Scientist: A helical tryptophan stands out on Immunity protein 26, from Bacteroidota, at the site where a 78-residue minibinder sits.

The target is: MSAFNIFRKKEGKPLPPAYQVGQEWNYHTRPGEENSTLKILKIETYKEYGTIVHIAFSGVCIKNPKYPNGVLEEVLHLPVAEDALRNSTTTLKNDRVSLPNYELGYVRWKAAFDEQQAGHFGIPLREAIQWLEDGTYEVK

The starting binder is: SQEEILADPELLERIKRLMRRIFRALTPLGEVDPREAAHIAYLAFGIIFRYPNPKDREAQIRSHENQVAELERRLAEQ

Modelled complex:
């Protein structure tokens, strides 16, 4: 055996599993949304902003009278910071699921983001859902 | 910082109003899917986290406010 094996770096412990497109995760939800999950749609790394993870939610209950039956039960696209995702997710539910039709929302976000007119969420995800509800619910 | 942003109730209320204006302007009876309108509205919320510098953040919030005012004007002319 060559001396090459002596110079190989010792492999450390496996890192925690990284997020992968197609995963479905449990997360810290709002009260009443305990069965809600999120799905990993796309993962992008930027020099200035780090890793932005695009996710969808199922099983939310976002109230607004303009939604069918007064409730929005899914969010098809939300751009989040990887650390906000790590602080919010709990357990992997499925390692591969079908993804919702998120591409129009992504393209709209990407166009605005490239023009410096959009951002991404760095807060706990249940708080991001609460802000979406508060920002779309009309008080009469 | 994020803590400073989240501790600023006037900024948070301004962003909430902006989101509601965007949503309301996009959802007149059935023309735009409310899910799509909600998605567009939350893009404005993300701005406060992209620009921790207050002057840069203000410029971006005003840009969005100007865009929604234009949309509102167009709707009023119908």
């Amino acid at each position: 055996m060559s001396a090459f094996n002596i110079f190989r770096k010792k492999e450390g412990k496996p890192l925690p599993p990284a997020y992968q497109v197609g995963q479905e995760w449990n997360y810290h939800t709002r009260p009443g949304e305990e069965n809600s999950t999120l799905k990993i749609l796309k993962i992008e790394t930027y020099k200035e902003y780090g890793t932005i993870v695009h996710i969808a939610f199922s099983g939310v209950c976002i109230k607004n009278p303009k939604y069918p039956n007064g409730v929005l039960e899914e969010v098809l696209h939300l751009p989040v910071a990887e650390d906000a995702l790590r602080n919010s997710t709990t357990t992997l539910k499925n390692d591969r699921v079908s993804l919702p039709n998120y591409e129009l929302g992504y393209v709209r976000w990407k166009a605005a983001f490239d023009e410096q007119q959009a951002g991404h969420f760095g807060i706990p995800l249940r708080e991001a859902i609460q802000w979406l509800e508060d920002g779309t619910y009309e008080v009469k | 910082s994020q803590e400073e942003i989240l501790a600023d109730p006037e900024l948070l209320e301004r962003i909430k109003r902006l989101m509601r204006r965007i949503f309301r302007a996009l959802t007149p009876l059935g023309e735009v899917d409310p899910r799509e309108a909600a998605h567009i509205a939350y893009l404005a919320f993300g701005i406060i986290f992209r620009y921790p510098n207050p002057k840069d953040r203000e410029a971006q919030i005003r840009s969005h406010e100007n865009q929604v005012a234009e949309l509102e004007r167009r709707l009023a002319e119908q």

Colleague: Every structure and binding effect here is a model's prediction, with no measurement behind it.

Scientist: Binder Y42, in helix 3, hydrogen-bonds to target H77 and lies against L78, P79, F121 and L132. Does Y42L improve, impair or maintain binding?

Colleague: It likely improves it greatly, and becomes the current lead. Leucine keeps target L78, F121 and L132 but loses P79 and the hydrogen bonds. This greasy patch may prefer a smaller, wholly nonpolar side chain.

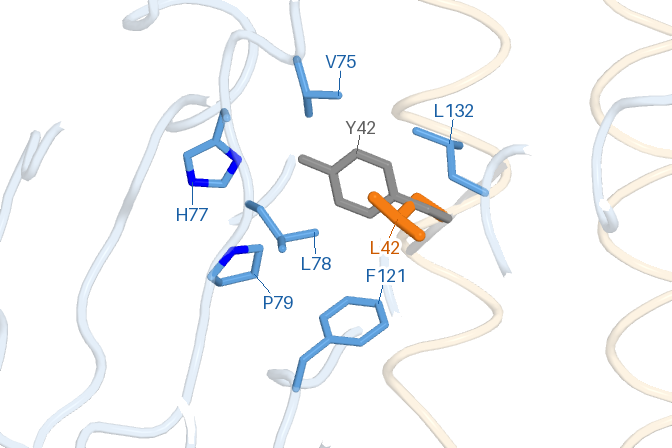
Y42L, with the old side chain gray, the new orange, and target residues including H77, L78, F121 and L132 blue. Throughout, dashed lines are the polar contacts of just the one model drawn; a bond that most other predictions lack is treated as absent in the text.

Scientist: Binder L12, in helix 2, touches target W131. What does L12R do to affinity?

Colleague: It raises predicted affinity sharply and is carried forward. Arginine still meets W131, perhaps favoring the ring through its positive charge. Binder L6 also reaches W131, and binder Q2 gains target H120 and F121.

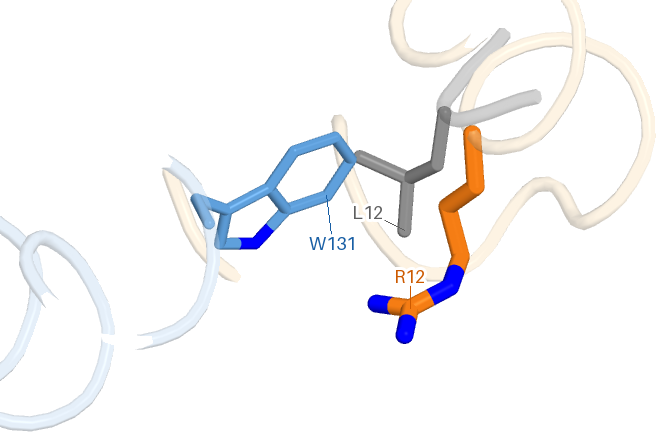
L12R beside target W131.

Scientist: Binder H39 hydrogen-bonds to target H77 and R108, while R12 meets target W131. Does a candidate with R12M and H39W bind more tightly than the current lead?

Colleague: No, far less tightly, by prediction. M12 keeps its contact, but W39 leaves H77 to lie against target R108 and W109, and the binder shifts. Either tryptophan's bulk or the lost charge could be responsible.

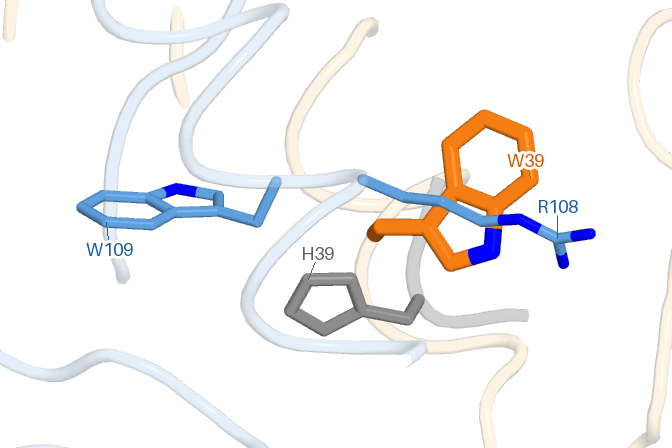
H39W near target R108 and W109, with the old binder overlaid on the new pose.

Scientist: Binder I47 contacts target Q117 and A118, and binder H64, in helix 4, grazes Q117. Do I47G and H64F favor complex formation?

Colleague: They do in the model, giving a new current lead. G47 only skims target Q117 through G119, and F64 skims Q117. These contacts don't explain the gain.

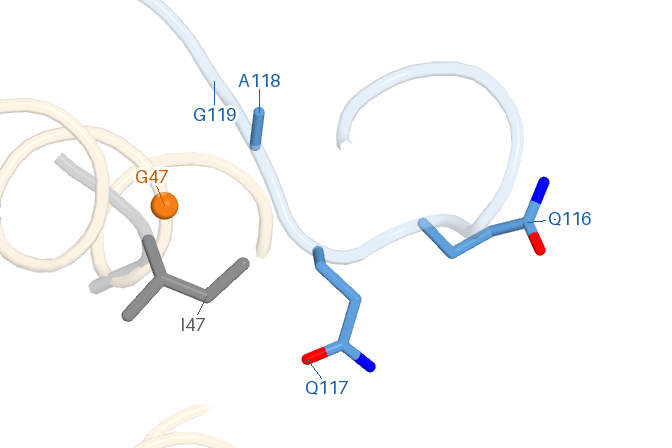
I47G beside target Q116 through G119.

Scientist: Binder I40 rests against target R108. What is your estimate for I40L?

Colleague: It likely maintains binding, so I40 stays. Leucine only brushes R108, and binder H39 loses its hydrogen bond there, suggesting neither contact is critical.

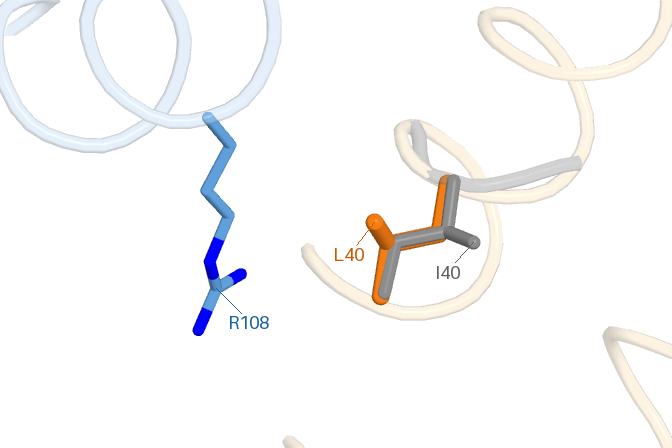
I40L beside target R108.

Scientist: Binder M19 touches target W131 and G135. Binder R50 hydrogen-bonds to target Y49 and the F113 and A118 backbones, and touches Q116. What do M19L and R50I do to affinity?

Colleague: They lower predicted affinity. L19 keeps both partners, while I50 keeps only Q116. Isoleucine may fit poorly, but the two substitutions' effects can't be separated.

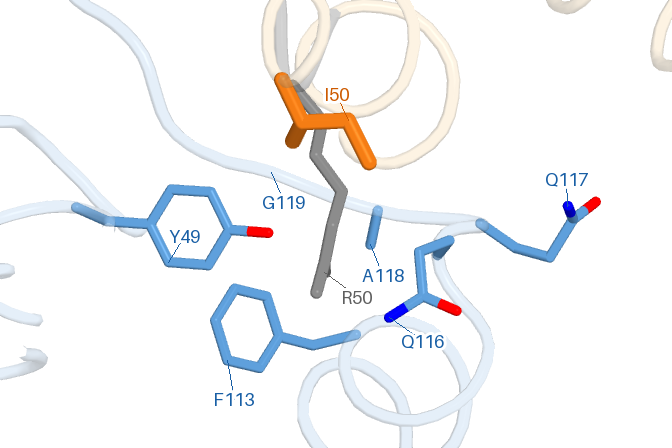
R50I among target Y49, F113, Q116 and A118.

Scientist: Binder Y51, in a loop, hydrogen-bonds to target Q116's backbone. Does the Y51H candidate bind more tightly?

Colleague: No, it is predicted to bind about as tightly, and isn't kept. Histidine makes the same bond, which may be why.

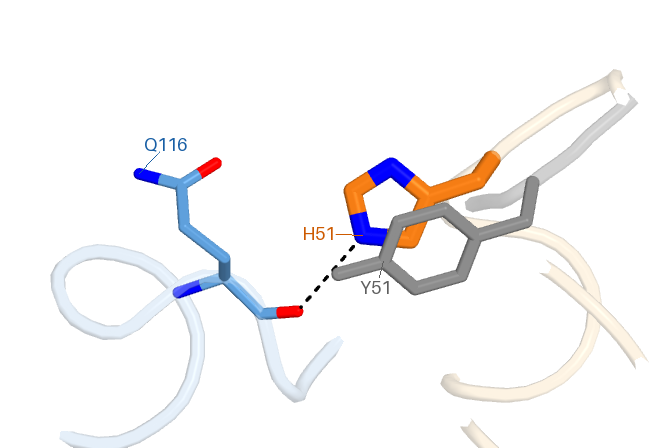
Y51H beside target Q116.

Scientist: Binder I15, in helix 2, leans on target W131. Is complex formation favored or disfavored by I15L?

Colleague: Neither, as modelled, so I15 remains. Leucine also meets W131, presumably offering a similar nonpolar surface.

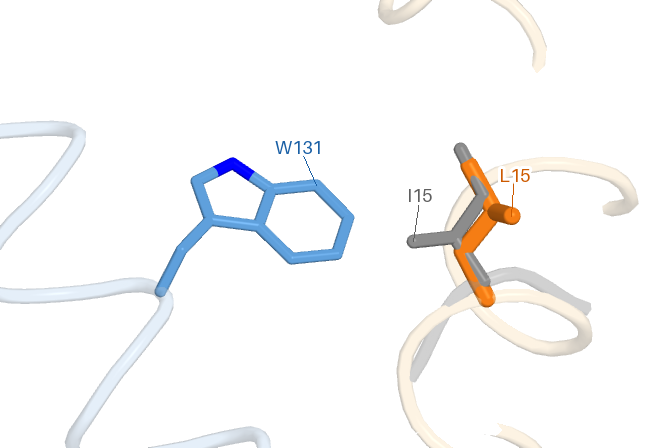
I15L beside target W131.

Scientist: R50P removes the binder arginine that bonds to target Y49, F113 and A118. Would binding improve, suffer or hold?

Colleague: It likely holds, and the current lead stands. Proline touches target G119, and binder G46 gains a backbone hydrogen bond to G119, possibly offsetting the lost bonds.

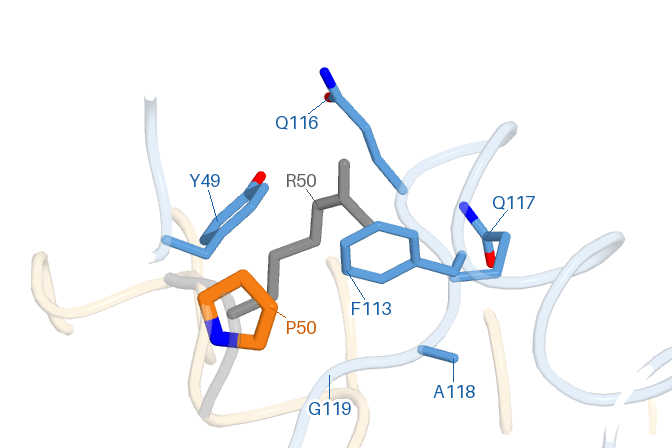
R50P among target Y49, F113, A118 and G119.

Scientist: Binder F45 and F49 both touch target F121, and F45 also meets W131. What happens to affinity with F45Y and F49A?

Colleague: Computed affinity drops. Y45 keeps both partners, but A49 makes no lasting contact. The cost could come from less nonpolar cover on F121, a hydroxyl in greasy surroundings, or both.

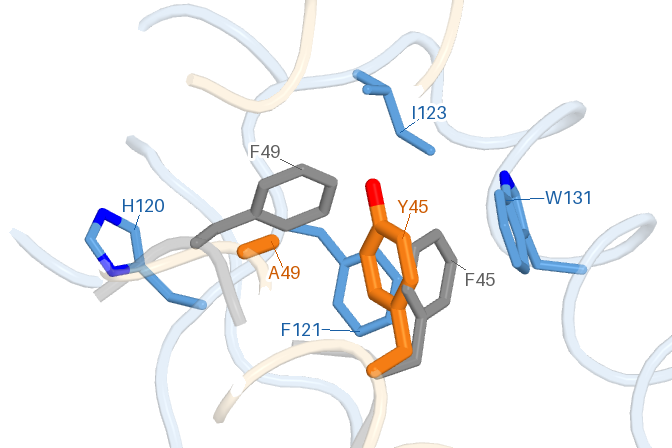
F45Y and F49A near target F121, I123 and W131.

Scientist: Binder Q2, in helix 1, hydrogen-bonds to the backbone of target H120 and G122. Does Q2V tighten binding?

Colleague: No, it is expected to loosen it. Valine touches target I123 instead, and its side chain cannot hydrogen-bond to that loop, which probably accounts for the loss.

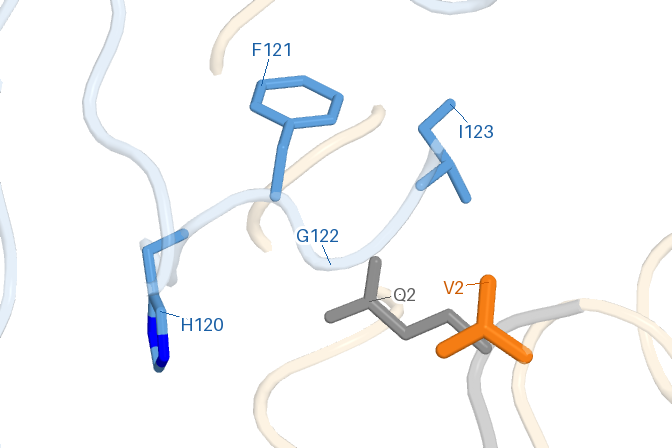
Q2V beside target H120 through I123.

Scientist: Back to binder Y51 and its bond to target Q116's backbone. Does Y51F favor or disfavor the complex?

Colleague: Neither, in the prediction, so tyrosine stays. Phenylalanine rests against Q116 while binder Q60 picks up a bond to that backbone, so the hydroxyl seems dispensable.

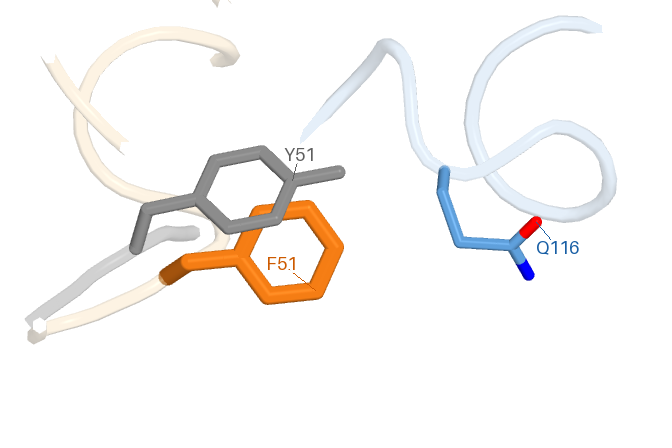
Y51F beside target Q116.

Scientist: Binder G46, in helix 3, lightly contacts target G119, H120 and F121. How do you expect G46K to affect binding?

Colleague: It likely impairs it severely. Lysine presses against those three and target P79, and gains a backbone bond to G119, but binder H39 loses contacts with target H77. There seems to be too little room for a long, charged side chain.

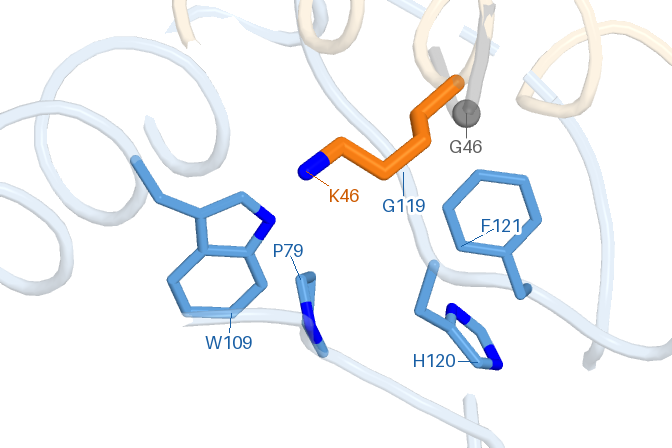
G46K among target P79, W109 and G119 through F121.

Scientist: Binder F64 just grazes target Q117. What does F64T do to affinity?

Colleague: Nothing meaningful is predicted, and F64 stays. Threonine has no persistent target contact, hinting that the earlier paired gain owes more to I47G than to this ring.

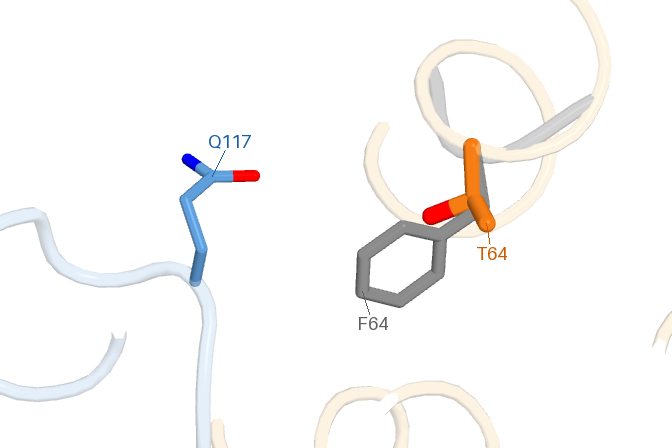
F64T near target Q117.

Scientist: Binder I40 meets target R108, and F64 skims target Q117. Does combining I40V and F64Y give tighter binding?

Colleague: No, modelled binding is about as tight, and neither is kept. Valine only brushes R108, while tyrosine hydrogen-bonds to Q117's backbone. Both positions look tolerant.

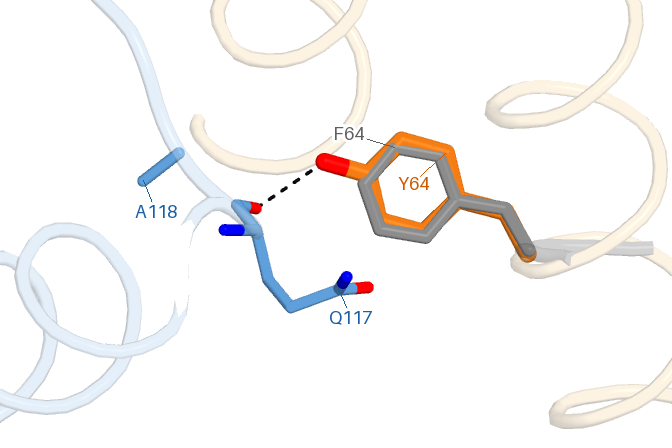
F64Y near target Q117 and A118.

Scientist: Binder M19 touches target W131 and G135, and binder L42 sits among target L78, F121 and L132. Is complex formation favored by M19A with L42S?

Colleague: It is strongly disfavored in the model. A19 merely grazes G135, and S42 loses the greasy patch, making a backbone bond to target G119. Shrinking two nonpolar side chains probably costs buried surface, though their shares are unknown.

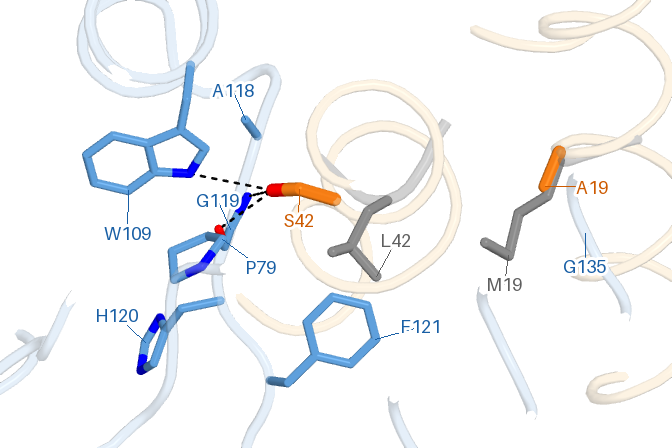
L42S and M19A near target G119, F121 and G135, with the old binder overlaid on the new pose.

Scientist: Binder R20 bonds to the backbone of target D134 and G135 and touches E138. Binder R50 bonds to target Y49, F113 and A118. What do R20Q and R50K do to affinity?

Colleague: Predicted affinity holds steady, so neither is adopted. Q20 loses E138 and K50 adds a bond to target Q116. Both keep the original hydrogen bonds, plausibly making them adequate stand-ins.

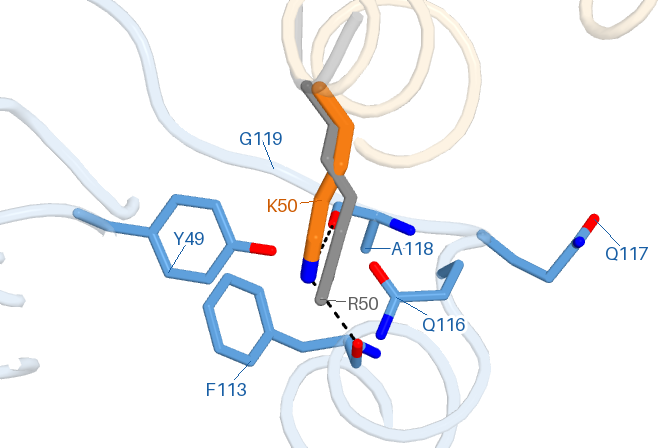
R50K among target Y49, F113, Q116 and A118.

Scientist: Which candidate is best overall?

Colleague: The one carrying L12R, Y42L, I47G and H64F, which has a confidently modelled interface and is predicted to bind far better than the start.

Its sequence is: SQEEILADPELRERIKRLMRRIFRALTPLGEVDPREAAHIALLAFGGIFRYPNPKDREAQIRSFENQVAELERRLAEQ

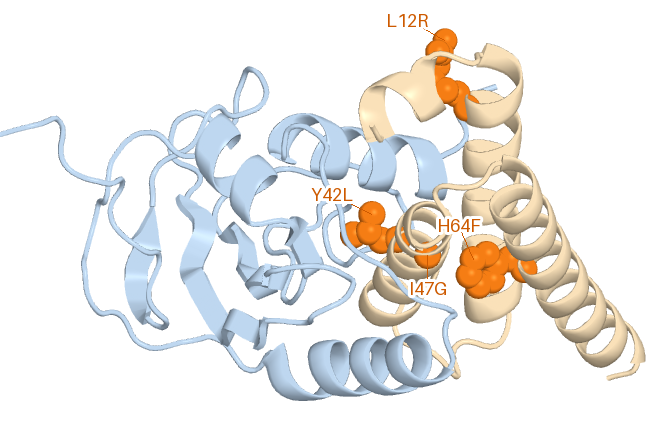
The final complex, with the target pale blue, the binder pale orange, and side chains differing from the start as orange spheres.

Scientist: So what does this target want from a binder?

Colleague: The predictions favor a nonpolar center, with leucine at binder position 42 against target L78, F121 and L132, and arginine at 12 beside target W131. Around it they favor glutamine at binder position 2 to bond with the target's loop backbone, and glycine at 46 and probably 47, where helix 3 passes that loop. Paired substitutions also suggest keeping binder H39 for its hydrogen bonds, and M19, F45 and F49 for nonpolar contact.

Binder positions 15, 20, 40, 51 and 64 tolerate the replacements tried, and 50 accepts lysine or proline. The predictions argue against tyrosine at 42, lysine at 46 and valine at 2 and, with less certain blame, against serine at 42, tryptophan at 39 and isoleucine at 50.